The target, a putative Zn-dependent protease from Actinomycetes: MDTLLLEFERGRMYFEAKDYIGAARVLAEVVEAAPEQTGARLLLARAYYHSAQLRRAEAELRRVLERDPADTYACLLLGRTLQRQNRHREAQPYLRMHAAMTGAPESYGSSGSSGASGSSGASGDAAPA

The starting binder, an antibody Fv: VH: QVQLQESGPGLVKPSETLSLTCTVSGFSISYWYWHWVRQAPGKGLEWLGVIIPNGKTYYNTPFTSRLTISVDTSKNQFSLKLSSVTAADTAVYYCARIRLIKGLHWGQGTLVTVSS VL: EIVLTQSPDFQSVTPKEKVTITCRASQSVVKYFHWYQQKPDQSPKLLIKHATTLVSGIPSRFSGSGSGTDFTLTINSLEAEDAATYYCQQYYKVSLTFGQGTKLEIK

Here is the predicted structure of the unmutated complex.
């Protein structure tokens, strides 16, 4: 069993238990040891997003898009991350790009998507990401 | 701060079972994986095994028939049992938690002597 | 199993000299590799993490280099307090392995 894989799964276990601060601590070390692993970086960004560390989430998502500008999920989450910072004008290109790539409707943050984007941890068991 | 404390009998008779407990304070044991490492007097470090959060264990090959590592989440403890001990099992035993880029977080170690 | 072979097993050294300890892995461990120092009656202490990164609080006379299969710990100007046993360790696999150790003594 590879230690890096085991540490990633440990970070995932924190995430699934909704301990997003704990998930971020573990996953930040995984990303430092293997910066090319996009899956780990995306989960780290999700952990930052759900723990309201929005500038950190934004930084990681921009790094994902530097490697793969067509990453549909990173576009979505970056757009939502910018919305939670009240940076709506900056969010629009990413949300429109996500909609164009997936065929999803434009009316993004107001639709009945699972888990309210940017909600506090008190809103329930489901999150948009 | 996370602390690891080994406890158990310091003297074990040959052919009996060596039993140690590591008590974890400052953090829940449930999401970590836990190693046992030992060091015989004047010898190097020897990895014994690990238990991971789903309860699965991986043991060093020479120990697979004698070693059991288990977790008691209600006590925030994990344990080592080594059966059929001989004088060769006399060592300082460490419990440890791995940190990916921060190295092993070691307990203080406890000496177990196997002697009649 | 990933075998780590250290060299030398033992060295008697004069203070202020440069000391080099090597560790060879039986297969690549990339940079998932640490160096530890152990003094008598103490737990091992992390010196160099992830092959090359000096741990905070460790004197700058210590450095680590290498990747893949060949790794080196260097002490640029040995101090008396550096008399200890040094271990390499791989963490590429969850089945951890350690080198056999290198004991340094002061002449």
């Amino acid at each position: 069993m590879d230690t890096l894989l085991l540490e990633f799964e440990r970070g995932r276990m924190y995430f699934e238990a909704k301990d997003y601060i704990g998930a971020a601590r573990v996953l930040a070390e995984v990303v430092e040891a293997a910066p090319e692993q996009t899956g780990a970086r995306l989960l780290l960004a999700r952990a930052y997003y759900h723990s309201a560390q929005l500038r950190r989430a934004e930084a990681e998502l921009r790094r994902v898009l530097e490697r793969d500008p067509a990453d549909t999920y990173a576009c979505l989450l970056l757009g939502r991350t910018l919305q939670r910072q009240n940076r709506h004008r900056e969010a629009q290109p990413y949300l429109r790009m996500h909609a164009a790539m997936t065929g999803a409707p434009e009316s993004y943050g107001s639709s009945g998507s699972s888990g309210a984007s940017g909600s506090s941890g008190a809103s329930g068991d489901a999150a948009p990401a | 701060q996370v602390q690891l404390q080994e406890s158990g009998p310091g003297l074990v008779k040959p052919s009996e079972t060596l039993s140690l407990t590591c008590t974890v304070s400052g953090f829940s044991i449930s999401y970590w994986y836990w190693h046992w490492v030992r060091q015989a007097p004047g010898k190097g470090l020897e990895w014994l095994g690990v238990i991971i959060p789903n309860g699965k264990t991986y043991y060093n090959t020479p120990f697979t028939s004698r070693l059991t590592i288990s977790v008691d989440t209600s006590k925030n403890q994990f344990s080592l049992k080594l059966s059929s001990v001989t004088a060769a099992d006399t060592a300082v035993y460490y419990c440890a938690r791995i940190r990916l880029i921060k190295g092993l977080h070691w307990g203080q170690g406890t000496l177990v002597t196997v002697s009649s | 199993e990933i075998v780590l072979t250290q060299s030398p097993d033992f060295q008697s050294v004069t203070p202020k000299e440069k000391v080099t300890i090597t560790c060879r892995a039986s297969q690549s461990v990339v940079k998932y590799f640490h160096w530890y120092q152990q003094k008598p009656d103490q737990s091992p202490k992390l010196l160099i993490k992830h092959a090359t990164t000096l741990v905070s609080g460790i004197p700058s006379r210590f450095s680590g280099s290498g990747s893949g299969t060949d790794f080196t710990l260097t002490i640029n100007s040995l101090e008396a307090e550096d008399a200890a046993t040094y271990y390499c360790q791989q963490y590429y696999k969850v089945s951890l392995t350690f080198g056999q150790g290198t004991k340094l003594e002061i002449k």

The site covers the target's N-terminal Met1 and Asp2, a helical stretch from Thr3 to Tyr14, and a second stretch from Glu29 to Ala34. It mixes acidic and nonpolar side chains, with basic Arg10 among them. Binder residues are labelled heavy or light and numbered sequentially along each chain. Every structure and outcome here is computed rather than measured, with binding judged from predicted complexes. Each variant is compared with its parent, the best design up to that point.

## Heavy 100 and 101

With heavy Leu100→Phe + Ile101→Arg in CDR-H3, the binder is predicted to far outbind the starting design. The leucine lies against target Glu7, Glu29 and Val30, while the larger ring gives up Val30 and adds Thr3, Leu4 and Ala33. The arginine turns nonpolar contact with target Glu29 into a salt bridge and still meets Glu32. Broader packing and charge pairing may both contribute. Both swaps carry forward.

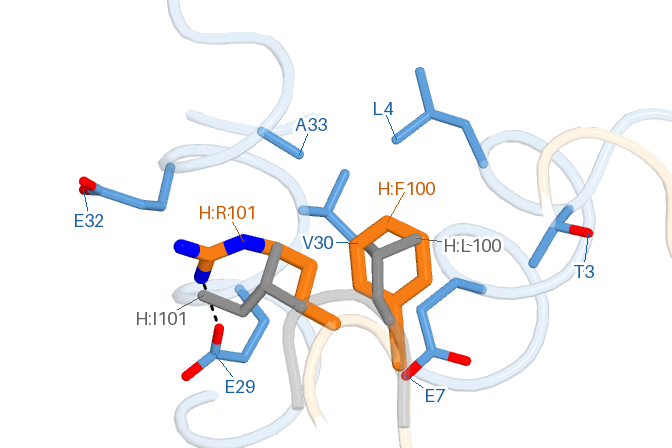
Heavy Leu100→Phe + Ile101→Arg, with old side chains gray, new ones orange, and target residues including Thr3, Leu4, Glu7 and Glu29 blue. These views use one predicted model apiece and draw its polar contacts as dashes; the text goes by what most predictions agree on, which may be fewer bonds.

## Heavy 101 and 102

The modelled interaction between the target and the heavy Arg101→Asn + Lys102→Arg variant suffers. The short, neutral asparagine loses the salt bridge to target Glu29 and only grazes that helix. Heavy Arg102 pairs with Glu29, which the parent's lysine scarcely reaches, but moving the bridge along the loop apparently does not compensate. The parent stays.

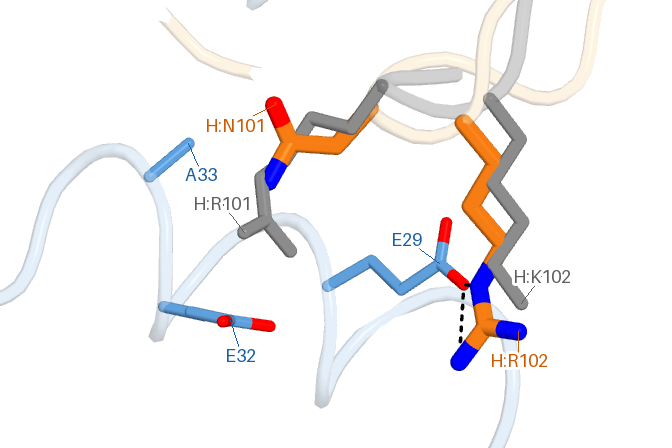
Heavy Arg101→Asn + Lys102→Arg beside target Glu29, Glu32 and Ala33.

## Lysines in CDR-H3

Heavy Phe100→Lys + Arg101→Lys is likely a major setback. The swaps remove the ring that spans both target helices and the arginine paired with target Glu29. Neither lysine can be placed reliably, so their contacts are unknown, but positive charge alone seems insufficient for this acidic surface. Neither is kept.

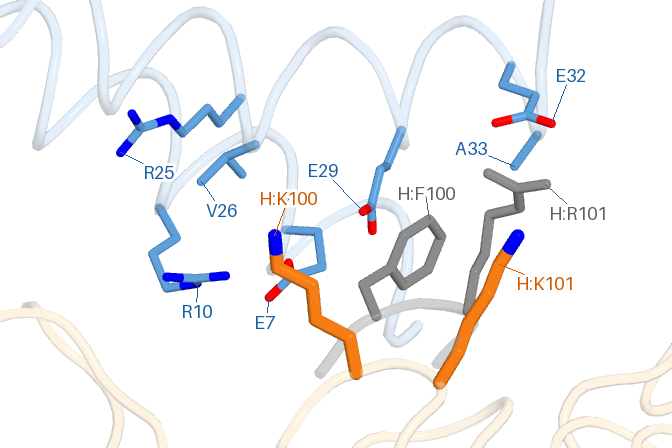
Heavy Phe100→Lys + Arg101→Lys with target residues including Glu7, Glu29 and Glu32.

## Heavy 100 and light 32

With heavy Phe100→Ile + light Tyr32→Phe present, the binder's hold is expected to loosen. The isoleucine keeps most of the ring's partners but misses target Thr3. In CDR-L1, light Phe32 adds target Leu4 to the existing Ala33 contact. Heavy Tyr33 also loses its hydrogen bonds to the target backbone at Leu6 and Glu7, suggesting a wider disturbance. The parent stands.

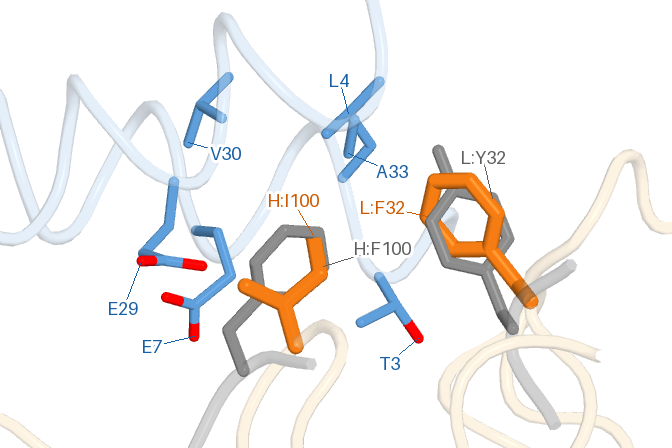
Heavy Phe100→Ile + light Tyr32→Phe near target Thr3, Leu4, Glu7 and Ala33.

## Heavy 101 and light 91

When heavy Arg101→Asn + light Tyr91→Leu is included, the binder is predicted to fall far below the parent. The asparagine hydrogen-bonds to target Glu32 and the Glu29 backbone, but the salt bridge disappears, as does heavy Phe100's contact with Glu29. Light 91 keeps its backbone bond to target Thr3. The contacts point toward the missing arginine, though neither swap is isolated. Both are dropped.

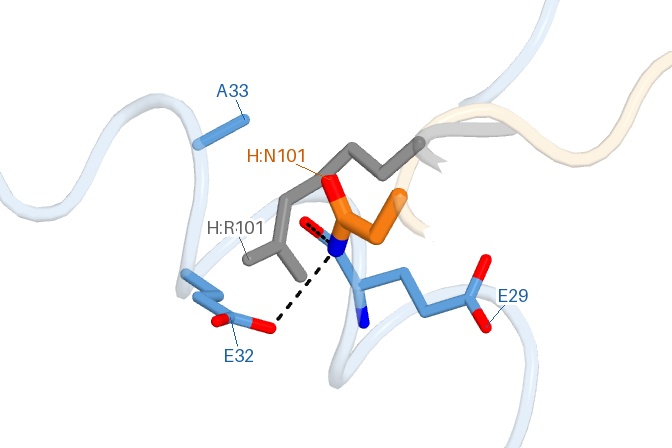
Heavy Arg101→Asn facing target Glu29, Glu32 and Ala33.

## Heavy 100 alone

The computed interaction between the target and the heavy Phe100→Ile variant suffers badly. The isoleucine still meets target Thr3, Leu4 and Glu7 but loses Glu29 and Ala33, suggesting that the ring's value lies in joining the two helices. The same swap costs less alongside light Tyr32→Phe, which therefore seems to cushion the loss. Heavy Phe100 stays.

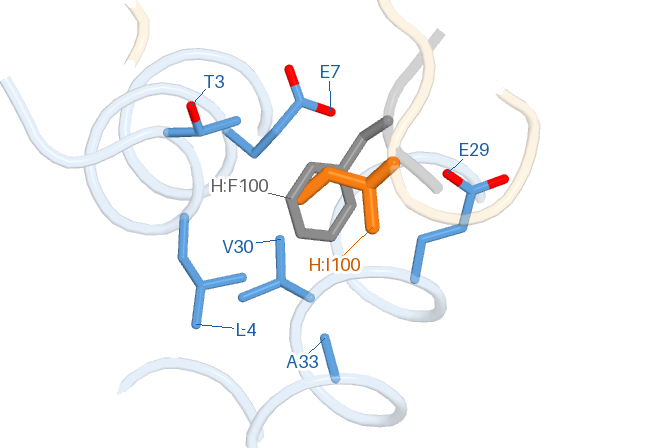
Heavy Phe100→Ile among target Thr3, Leu4, Glu7, Glu29, Val30 and Ala33.

## Heavy 32 and light 92

Heavy Trp32→Gln + light Tyr92→Lys is likely an improvement. In CDR-H1, the tryptophan rests against target Arg10, whereas glutamine only brushes Arg10 and Tyr14. In CDR-L3, the lysine keeps the backbone-to-backbone bond with target Thr3 and adds a salt bridge to Asp2. That charge pair is a plausible source of the gain, but the swaps come together. Both carry forward.

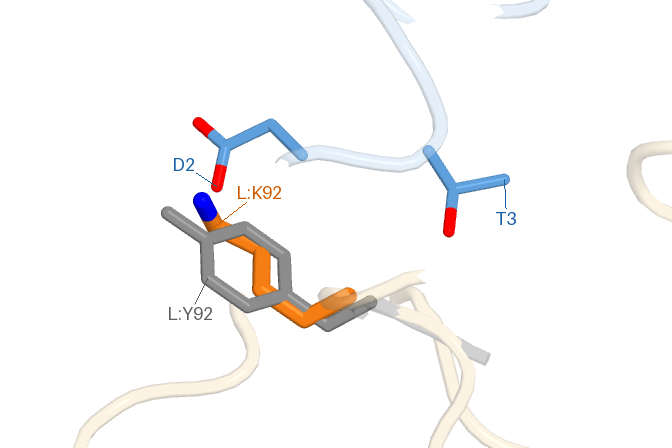
Light Tyr92→Lys beside target Asp2 and Thr3.

## Heavy 31 and light 92

Given heavy Tyr31→Arg + light Lys92→Tyr, the binder's predicted grip stays about the same. The arginine keeps the backbone bond to target Arg10 and the contact with Tyr14, but loses Met13. Light 92 gives up its salt bridge to target Asp2. Either that bridge matters little or the swaps offset each other. The parent is retained.

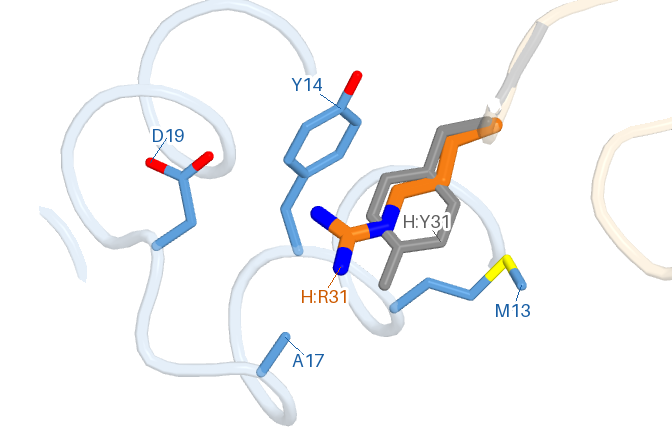
Heavy Tyr31→Arg with target Met13, Tyr14, Ala17 and Asp19.

## Heavy 31 and 33

With heavy Tyr31→Trp + Tyr33→Ile, the binder is expected to track the parent closely. The tryptophan extends the packing on target Met13 and Tyr14 to Ala17. The isoleucine remains against target Leu6 and Arg10 but, lacking a hydroxyl, loses the hydrogen bonds to Leu6 and Glu7. Added packing may balance the lost bonds. Neither swap is adopted.

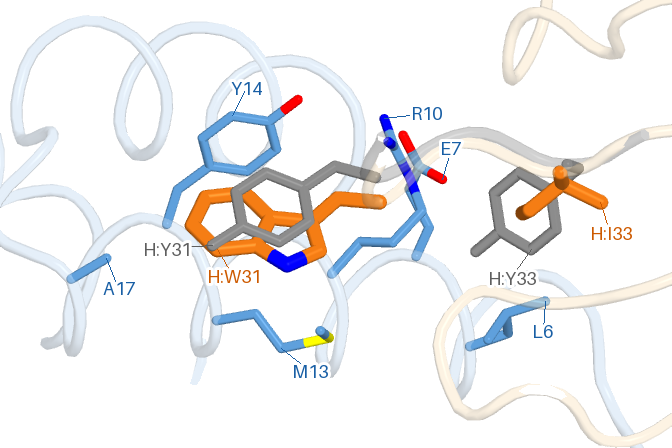
Heavy Tyr31→Trp + Tyr33→Ile along target Leu6, Glu7, Arg10, Met13, Tyr14 and Ala17.

## Heavy 98

The modelled interaction between the target and the heavy Ile98→Leu variant benefits. This CDR-H3 isoleucine has no consistent target contact, and leucine only skims target Thr3, so the contacts do not explain the gain. Moving the side chain's branch point may help the loop settle. The swap carries forward.

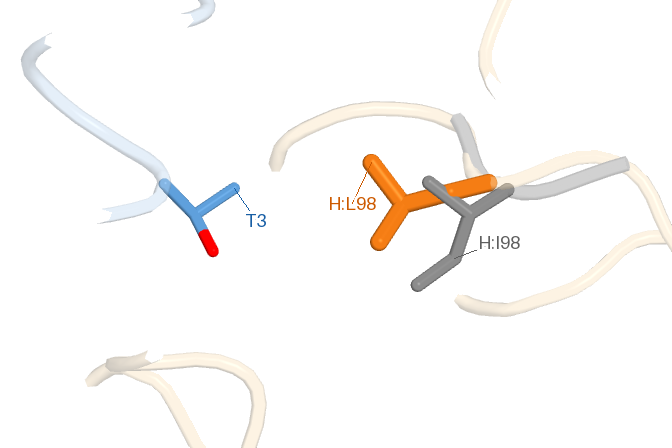
Heavy Ile98→Leu near target Thr3.

## Heavy 100 and light 94

Heavy Phe100→Met + light Val94→Lys is likely a large setback. The flexible methionine keeps only target Leu4 and Glu7 of the ring's partners, and heavy Arg101 loses its bridge to target Glu29. Light Lys94 gains packing against target Met1 but drops a backbone bond to Thr3, while heavy Ile52 and Tyr58 also lose contacts. The result fits the other replacements of heavy Phe100, though the lysine may share the blame. Both are discarded.

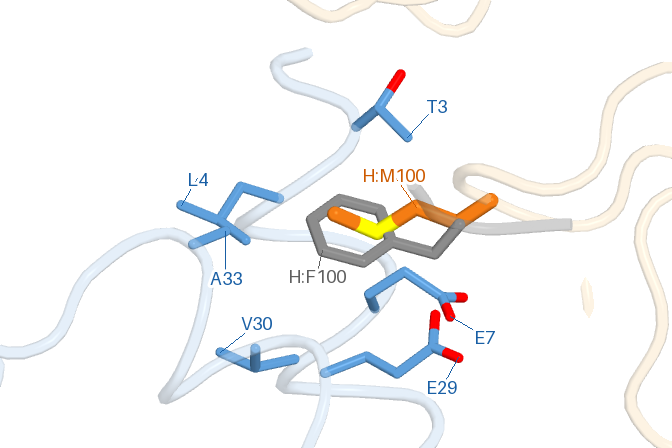
Heavy Phe100→Met among target Thr3, Leu4, Glu7, Glu29, Val30 and Ala33.

## Heavy 31 alone

With heavy Tyr31→Phe in place, the binder's hold is predicted to stay much as it is. Both rings lie against target Met13 and Tyr14, and the backbone bond to Arg10 persists, so the hydroxyl appears dispensable. The parent keeps its tyrosine.

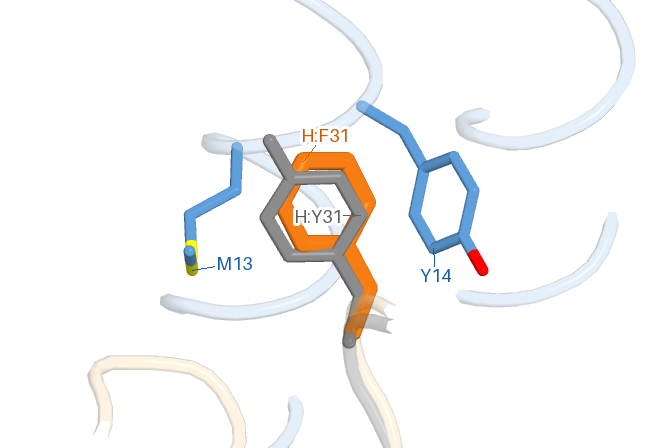
Heavy Tyr31→Phe beside target Met13 and Tyr14.

## Heavy 31 and light 91

When heavy Tyr31→Phe + light Tyr91→Asp is included, the binder is expected to roughly match the parent. The phenylalanine again preserves its contacts. Light Asp91 loses packing against target Thr3 but keeps the backbone bond, which needs no ring. Elsewhere, heavy Arg101 gains a bridge to target Glu32, perhaps offsetting contacts lost by light Tyr32 and Lys93. The parent stays.

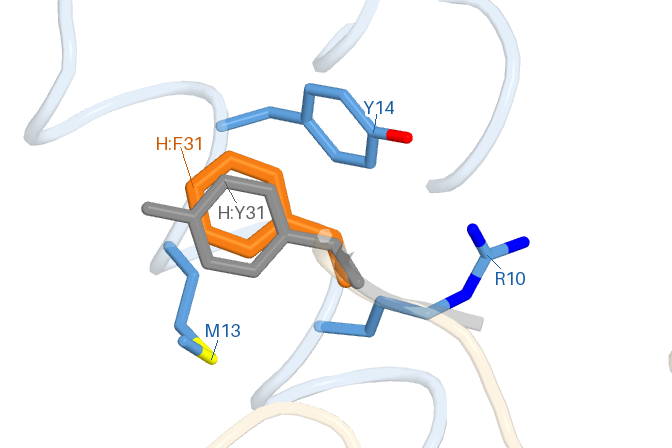
Heavy Tyr31→Phe with target Arg10, Met13 and Tyr14.

## Heavy 58

The computed interaction between the target and the heavy Tyr58→Ile variant is essentially unaffected. Either side chain at this CDR-H2 position rests against target Met1, suggesting that an aliphatic surface serves as well as an aromatic one. The swap is not kept.

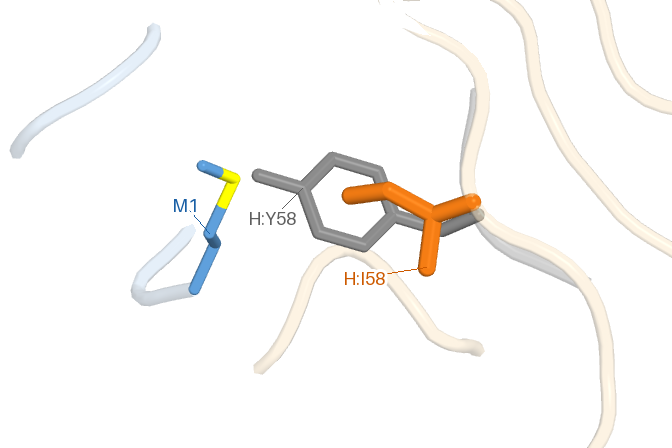
Heavy Tyr58→Ile next to target Met1.

## Heavy 101 and light 94

Heavy Arg101→Tyr + light Val94→Ser is likely a severe setback. The neutral tyrosine hydrogen-bonds to target Glu32 but cannot replace the salt bridge to Glu29. The small, polar serine keeps the backbone bonds to target Met1 and Thr3 but loses valine's packing against Leu6. Light Lys93 also parts from target Asp2. Lost charge pairs and lost packing may both count, and the parent stands.

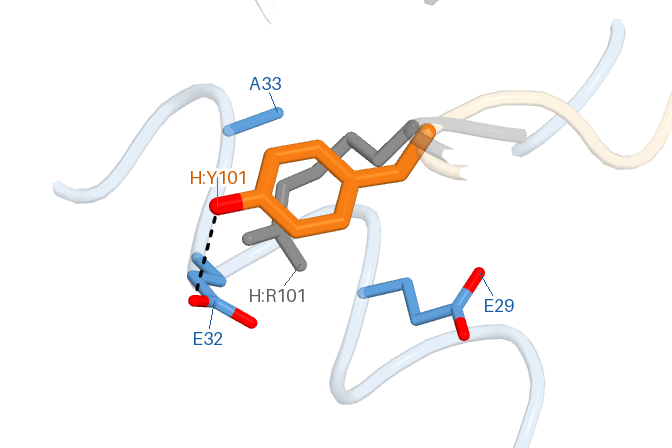
Heavy Arg101→Tyr facing target Glu29, Glu32 and Ala33.

## Light 93

With light Lys93→His present, the binder's modelled grip holds about steady. The histidine loses the salt bridge and packing with target Asp2 but keeps the backbone bond to Thr3. Neighbouring light Lys92 still pairs with Asp2, which may make a second positive charge unnecessary. The parent is unchanged.

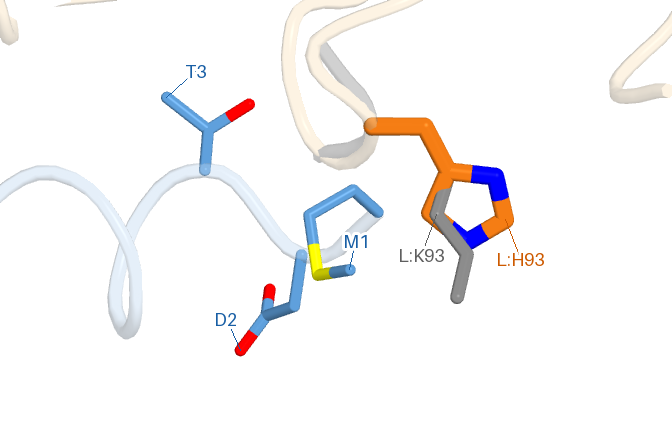
Light Lys93→His beside target Met1, Asp2 and Thr3.

## Heavy 32 alone

With heavy Gln32→Trp, the binder is predicted to stay level with the parent. Restoring tryptophan trades a hydrogen bond to target Tyr14 for packing against Arg10, apparently an even exchange. This hints that light Lys92 supplies the earlier joint gain, although its reversal alongside heavy Tyr31→Arg shows no clear cost. The glutamine stays.

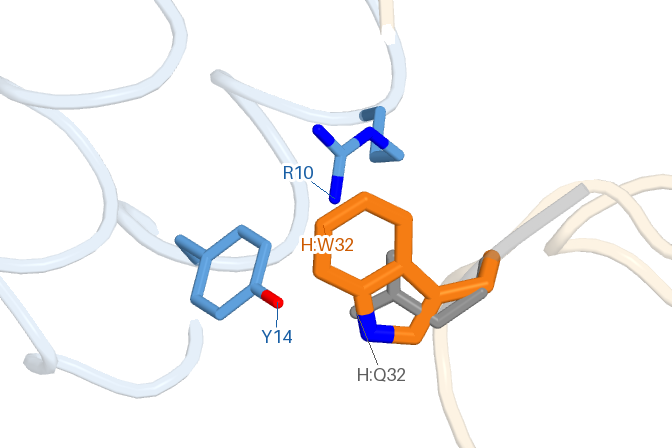
Heavy Gln32→Trp near target Arg10 and Tyr14.

## The best design and what the target favors

The best design carries heavy Trp32→Gln + Ile98→Leu + Leu100→Phe + Ile101→Arg and light Tyr92→Lys. It is predicted to bind far better than the start, and its interface is modelled with confidence.

Its sequence: VH: QVQLQESGPGLVKPSETLSLTCTVSGFSISYQYWHWVRQAPGKGLEWLGVIIPNGKTYYNTPFTSRLTISVDTSKNQFSLKLSSVTAADTAVYYCARLRFRKGLHWGQGTLVTVSS VL: EIVLTQSPDFQSVTPKEKVTITCRASQSVVKYFHWYQQKPDQSPKLLIKHATTLVSGIPSRFSGSGSGTDFTLTINSLEAEDAATYYCQQYKKVSLTFGQGTKLEIK

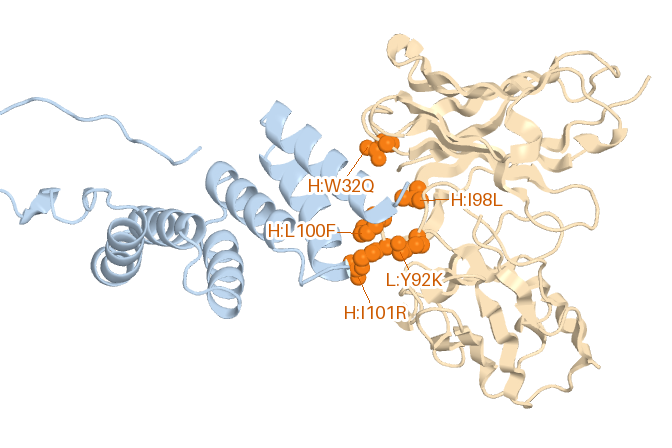
The whole final complex, with the target pale blue, the binder pale orange, and side chains that differ from the start as orange spheres.

The predictions favor, above all, phenylalanine at heavy 100 to span the two target helices and arginine at heavy 101 to pair with target Glu29. The case for the arginine is less direct, since it only ever changes alongside another residue. Nearby, leucine is preferred to isoleucine at heavy 98.

At the target's N-terminus, the favored design uses backbone hydrogen bonds from light 91 through 94, a positive side chain near target Asp2, and nonpolar light Val94 against target Leu6. There is more freedom at heavy 31, 32, 33 and 58 and at light 93, where the tolerated side chains each keep some packing or hydrogen bond.

The predictions argue against trading the heavy 100 ring for isoleucine, methionine or lysine, and against combinations that replace heavy Arg101, even with lysine or with an arginine next door. Lysine or serine at light 94 and leucine at light 91 also call for caution, though each appears only together with a swap at heavy 100 or 101.